The target is a GreA/GreB C-terminal domain-containing protein from Mycobacteriaceae, named for a family of transcription elongation factors. The site is mostly strands and loops, with hydrophobic side chains flanked by several acidic residues and an arginine.

Target sequence: MSSTNTIDARDELILEGQAVPGAWVTVSFNGDPDDTDVFHLVLPADAKALGDTCSVECPLGKALVAAHIGETRRYVTESGRSMAITVLAVDRVNPKETAGR

The starting design is an 84-residue, three-helix minibinder: QNNNSSKAERERAYRIIKKLVKKYIKIYADIAKKSDEGAKKANDIIFDAADKEAKKVIPSGLKLLFINIVDKEFLEFIKKIKSQ

In silico complex, binder last:
Amino acid sequence: MSSTNTIDARDELILEGQAVPGAWVTVSFNGDPDDTDVFHLVLPADAKALGDTCSVECPLGKALVAAHIGETRRYVTESGRSMAITVLAVDRVNPKETAGR
Amino acid sequence: QNNNSSKAERERAYRIIKKLVKKYIKIYADIAKKSDEGAKKANDIIFDAADKEAKKVIPSGLKLLFINIVDKEFLEFIKKIKSQ
Repeated sequence: MSSTNTIDARDELILEGQAVPGAWVTVSFNGDPDDTDVFHLVLPADAKALGDTCSVECPLGKALVAAHIGETRRYVTESGRSMAITVLAVDRVNPKETAGR
Repeated sequence: QNNNSSKAERERAYRIIKKLVKKYIKIYADIAKKSDEGAKKANDIIFDAADKEAKKVIPSGLKLLFINIVDKEFLEFIKKIKSQ
């Protein structure tokens, strides 16, 4: 037995287009196709302040967890700014890297 | 290639965005100090002005970084003016 069920189950959810921890999520902000970003949705222990990560416990991450491709979620920043995010893609590997094939 | 330059670009972008946001906070500080409504208006104006200027000088795809910096800098400013 060389693999873990947790990895396989997470991979299955990601392949179904669901934004779960471990996924690389591409979003657009406020319905603007030119305002996009890609980040790694992670548990808080793996979050990096200047990295391309988003903790599931921050306001954006809380709003994004379990969202499907095409879904729009809203969150409020700590300063009170309301933001809409639309899930454009969900990937197992960083889509900015060709090494992931 | 892109991932290595992406880390350097994120650090450069952080410095640029922080300077832009602090500049616009300074410009709109008087509006922000007047009232809670003024602070909300200033937050929006600062965000929009800094966003437009940042898009001229930083790569696309750094929107979350930009949002987080504006949010943090504005909250720090508000905490400072309310602690006086």

Every structure and binding outcome here is computed, not measured. Each round mutates the best design so far, which I'll call the template. Residues belong to the binder unless marked as the target's.

At the start, helix 1 meets the target's L50–D52 loop, helix 2 reaches from target R81 to target D35, and helix 3 lies across the strands and the target's E78–S79 loop.

## Round 1: position 43

On this prediction, N43->L makes binding stronger. In helix 2, N43 hydrogen-bonds to target S79 and has a backbone hydrogen bond with target R81. Leucine trades these for packing against target S79, G80 and R81, and F74 gains contact with target S79, although N3 and D71 each lose a hydrogen bond. Covering this turn with a nonpolar side chain is probably worth more than polar bonds that compete with water. L43 goes into the template.

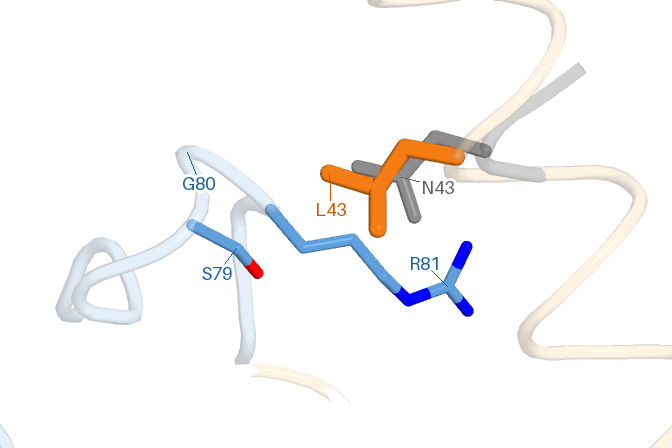
N43->L beside target S79, G80 and R81, with the old side chain gray, the new one orange and target residues blue. Here and below, any dashes link polar atoms that lie close in one sampled model; some don't hold up in repeat predictions, and the text doesn't count them.

## Round 2: positions 1, 10, 43 and 44

The computed consequence of Q1->M + R10->E + L43->A + D44->I is a large loss in binding. The variant can't be placed reliably, so only the old contacts offer clues. R10 hydrogen-bonds to the backbone of target L50 and G51 beside target D52, where glutamate would likely be repelled. Alanine shortens the side chain at 43, and isoleucine cannot keep D44's salt bridge to target R81. Any of these could contribute.

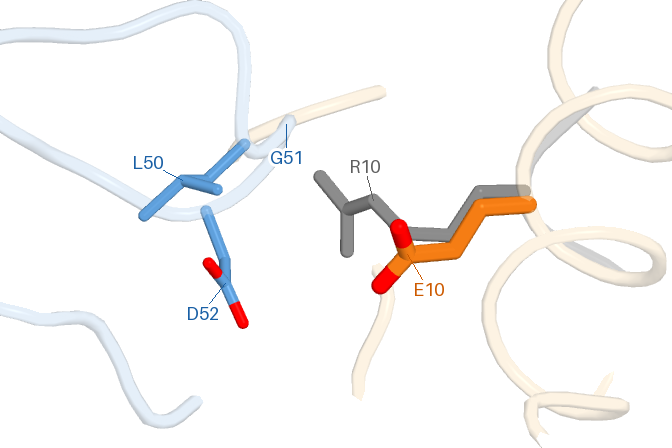
R10->E with target L50, G51 and D52.

## Round 3: positions 64, 65, 74 and 75

Against the template, L64->V + L65->M + F74->H + L75->V ranks far lower for predicted binding, and no convincing complex emerges. In the template, L64 nestles against target F39, C54 and L60, F74 and L75 cover the target's E78–S79 loop, and L65 is peripheral. Valine has less reach than leucine and favors helices less, so both the packing and helix 3 itself may suffer.

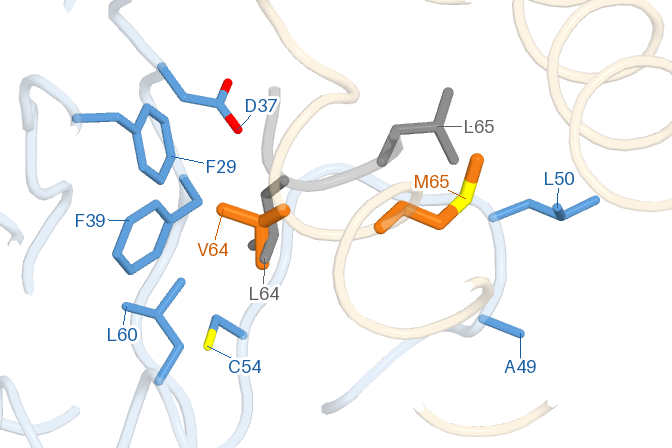
L64->V and L65->M with target residues including F39, L50, C54 and L60.

## Round 4: position 80

In terms of modelled binding, K80->R leaves the binder about on par with the template. Neither side chain, near the end of helix 3, holds a contact with the target, and the charge is unchanged. K80 stays.

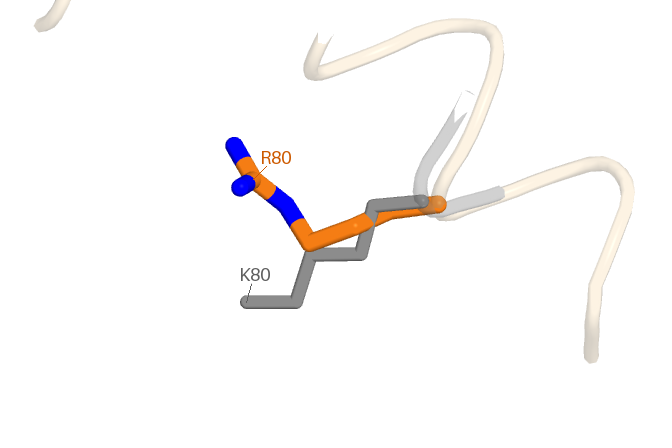
K80->R, with no target residue near enough to draw.

## Round 5: positions 36, 41, 75 and 83

For D36->E + K41->E + L75->I + S83->A, we'd expect stronger binding than the template's. Only position 75 is at the interface, and isoleucine rests against target E78 and S79 just as leucine does, so the contacts don't explain the gain. E36 and A83 may favor the helices, but no single mutation can take the credit. All four join the template.

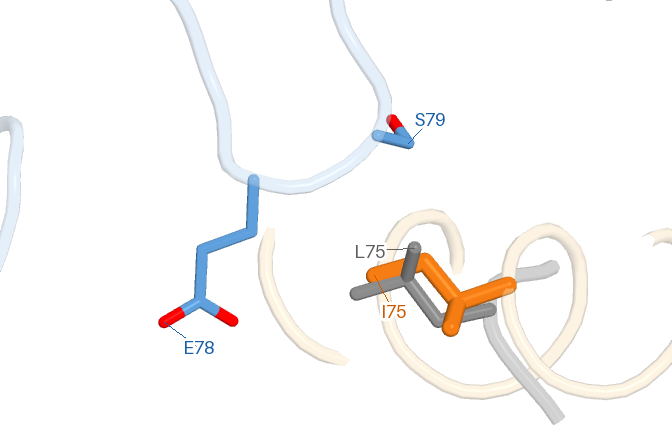
L75->I with target E78 and S79.

## Round 6: position 3

N3->R is predicted to make binding essentially no different. N3, in the N-terminal loop, has no lasting contact in the template, whereas arginine reaches target E97. A contact from a presumably mobile tail may be worth little, and N3 is kept.

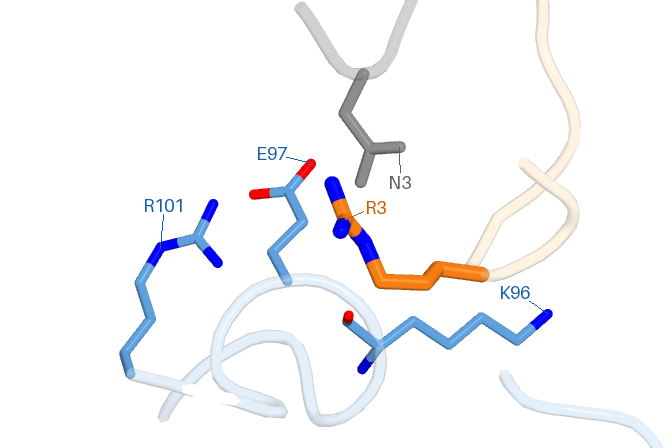
N3->R with target K96, E97 and R101, the old binder overlaid on the new pose.

## Round 7: positions 51, 61, 65 and 67

D51->K + G61->A + L65->M + I67->V comes out as a large loss in computed binding, with no dependable binding arrangement. Lysine at 51 looks attractive because D51 sits near the like-charged target D35. However, valine trims I67, which lies against target F29, T77 and M83, and alanine may restrict the loop at G61. Whether the charge reversal helps by itself is unknown.

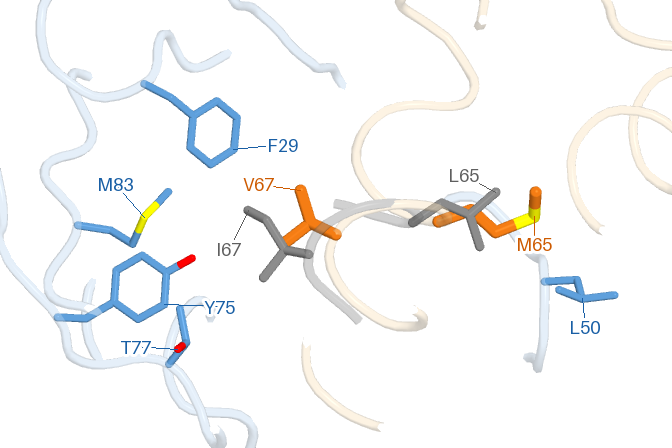
I67->V and L65->M, overlaid on the earlier pose, with target F29, L50, Y75, T77 and M83.

## Round 8: position 61

Compared with the template, G61->Q ranks about equally for predicted binding. Glycine, in the loop before helix 3, only grazes the target, while glutamine hydrogen-bonds to target T36 and leans on target D37. The cost of ordering a long polar side chain may cancel the benefit. G61 stays, though this loop apparently doesn't require glycine, which weakens that suspicion from round 7.

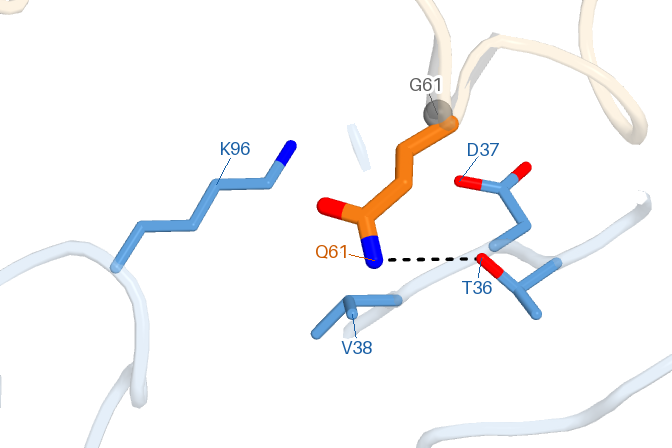
G61->Q with target T36, D37, V38 and K96.

## Round 9: position 63

As modelled, K63->R makes the binder inferior to the template. Early in helix 3, both residues contact target F29, D35 and D37, with a salt bridge to target D35 and a backbone hydrogen bond to target D37. The differences lie elsewhere: the template's salt bridge from D48 to target R81 disappears, as does R10's packing against target G51, although D51 also leaves the vicinity of target D35. The bulkier arginine head may shift the whole binder. K63 stays.

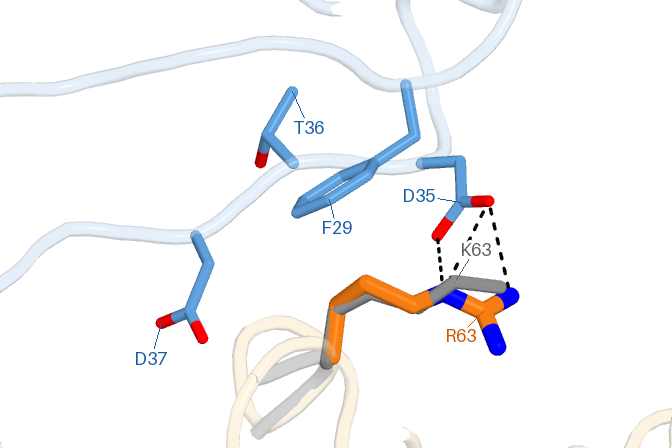
K63->R with target F29, D35, T36 and D37.

## Round 10: positions 11, 48, 63 and 75

With E11->W + D48->Q + K63->N + I75->L, we'd expect much weaker binding, and the binder finds no clear seat on the target. Two salt bridges lose their binder-side charge together, D48 to target R81 and K63 to target D35. These are my main suspects, since E11 is marginal and leucine at 75 is tolerated in earlier templates.

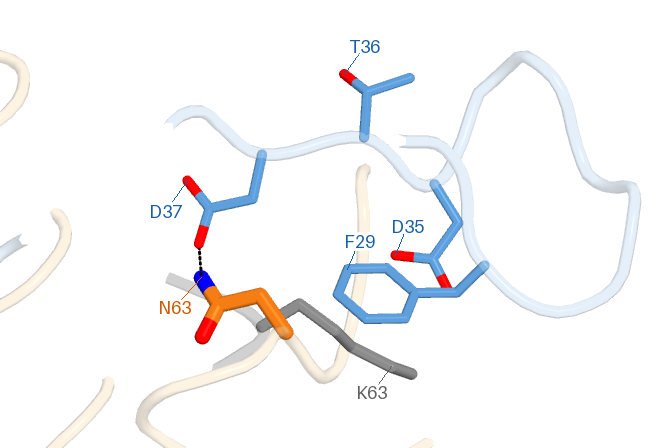
K63->N with target F29, D35, T36 and D37.

## Round 11: positions 51, 55, 71 and 74

On this prediction, D51->T + K55->R + D71->S + F74->L makes binding far weaker, leaving no trustworthy complex. In the template, D71 hydrogen-bonds from helix 3 to target T77 and S79, F74 touches that same serine, and K55 pairs with target D35. Serine may be too short to replace D71, but the four changes can't be separated.

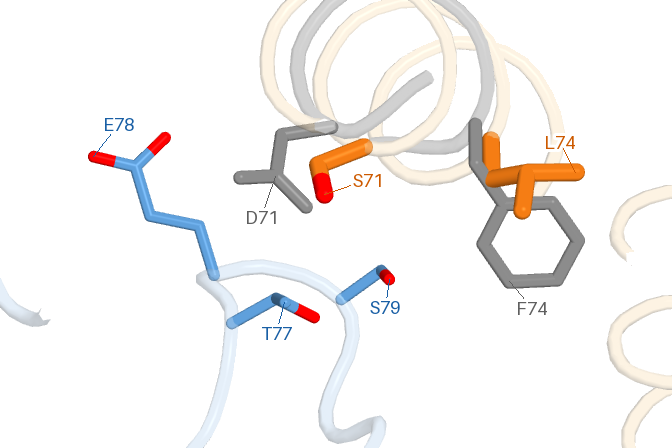
D71->S and F74->L with target T77, E78 and S79.

## Round 12: position 71

The modelled effect of D71->T alone is a large loss in binding. Aspartate bonds to target T77 and to both the side chain and backbone of target S79, whereas threonine merely touches target E78. Removing the negative charge beside target E78 evidently doesn't compensate. A carboxylate can accept several hydrogen bonds at once, which seems to suit this hydroxyl-rich turn.

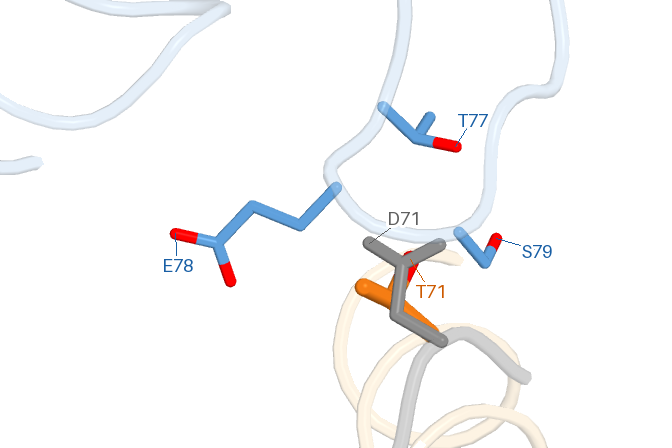
D71->T with target T77, E78 and S79.

## Round 13: positions 11, 47, 48 and 63

Benchmarked against the template, E11->K + F47->S + D48->G + K63->M ranks far lower for computed binding. M63 loses the salt bridge to target D35 and only brushes target D37. S47 gains a hydrogen bond to target R81 but gives up phenylalanine's contact with target M83. Both salt bridges to target R81, from D44 and D48, are gone, and K11 holds no contact. The damage is plausibly shared, with glycine perhaps also loosening helix 2.

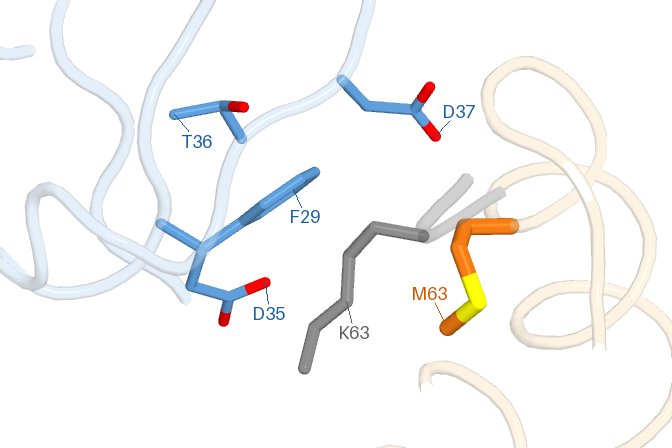
K63->M with target F29, D35, T36 and D37.

## Round 14: position 71

For predicted binding, D71->N is inferior to the template, though less drastically than threonine. Asparagine keeps the hydrogen bonds to target S79 and adds one to target E78, but loses the bond to target T77. L64 also loses contact with target L60. Keeping aspartate's shape seems to rescue part of the network, but an amide has only one accepting oxygen. D71 stays.

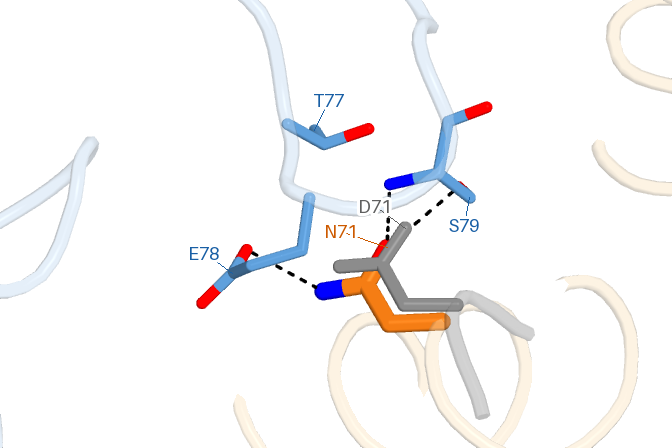
D71->N with target T77, E78 and S79.

## Round 15: positions 11, 44, 63 and 75

For E11->I + D44->S + K63->N + I75->H, expected binding is far below the template's, and the binder's placement is uncertain. As in round 10, the mutations remove charged partners of both target R81 and target D35, this time D44 and K63. Histidine may also disturb the packing that I75 provides against target E78 and S79.

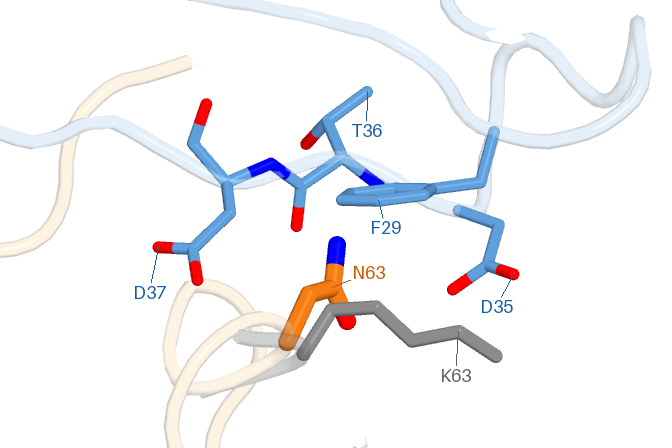
K63->N, overlaid on the earlier pose, with target F29, D35, T36 and D37.

## Round 16: position 47

F47->W is predicted to leave binding about the same. Tryptophan keeps phenylalanine's contacts from helix 2 to target R81 and M83 and also reaches target T77, while D44 gains a backbone hydrogen bond with target R81. There seems to be room for a larger ring, but phenylalanine may already cover the useful surface. F47 is kept.

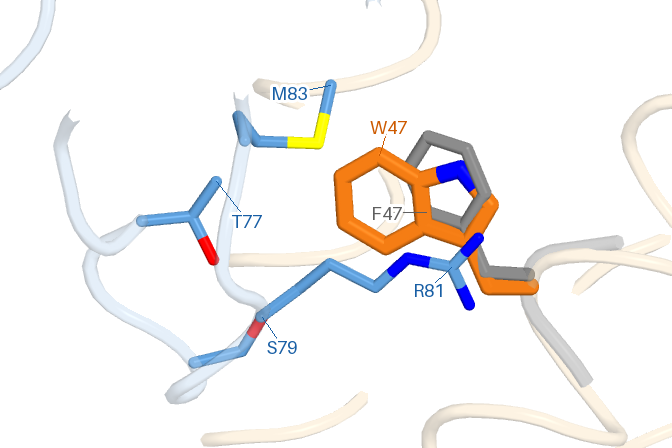
F47->W with target T77, S79, R81 and M83.

## Round 17: positions 55, 67, 71 and 74

K55->N + I67->M + D71->Q + F74->S brings a large computed loss in binding, with no reliable complex to inspect. It removes K55's charge opposite target D35, reshapes the contact of I67 with target F29 and M83, and takes F74's ring off target S79. Given the single mutations at 71, the longer, neutral glutamine is a likely contributor.

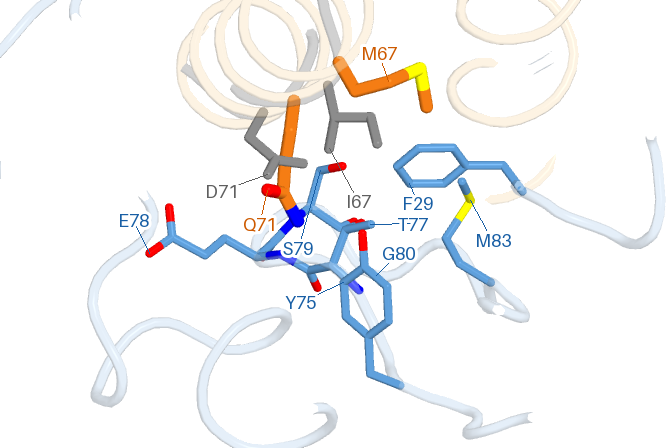
D71->Q and I67->M, overlaid on the earlier pose, with target residues including F29, T77, S79 and M83.

## Round 18: position 71

Against the template, D71->R ranks far lower for predicted binding, and the binder no longer docks convincingly. Arginine might seem a natural partner for target E78, but it is a bulky hydrogen-bond donor replacing a compact acceptor. Satisfying target T77 and S79 appears to matter more than complementing the neighboring charge.

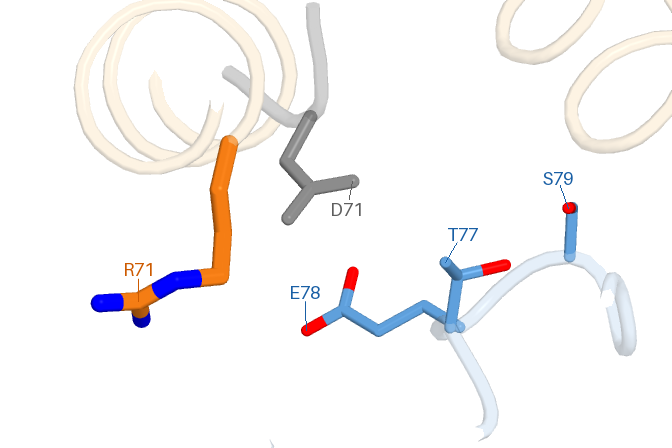
D71->R with target T77, E78 and S79.

## The best design and what the target wants

The best design is the round 5 template, carrying N43->L + D36->E + K41->E + L75->I + S83->A. It is predicted to bind far better than the starting design, and its interface is modelled with confidence.

Final sequence: QNNNSSKAERERAYRIIKKLVKKYIKIYADIAKKSEEGAKEALDIIFDAADKEAKKVIPSGLKLLFINIVDKEFIEFIKKIKAQ

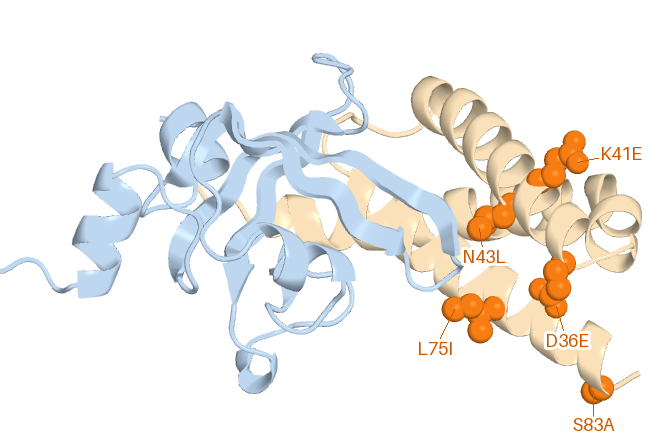
The final complex, with the target pale blue, the binder pale orange and side chains that differ from the start as orange spheres.

The predictions favor aspartate at 71 to hydrogen-bond with target T77 and S79, lysine at 63 to pair with target D35, and leucine at 43 to cover the target's S79–R81 turn. Single mutations support all three choices. At 47, either phenylalanine or tryptophan serves against target R81 and M83.

The other preferences are less certain because they rest on contacts and combined mutations. They point to hydrophobic L64 and I67 over the target's F29, F39 and M83, and to F74 and I75 along the target's E78–S79 loop. Around these sit acidic D44 and D48 for target R81, K55 for target D35, and R10 for the backbone of target L50 and G51.

The predictions argue against replacing D71 or K63, even conservatively, and against stripping several salt bridges or packing residues at once. They also give little reward for extra contacts at the edges, at positions 3 and 61. Before removing an apparent charge clash with this target, check which hydrogen bonds that side chain is making.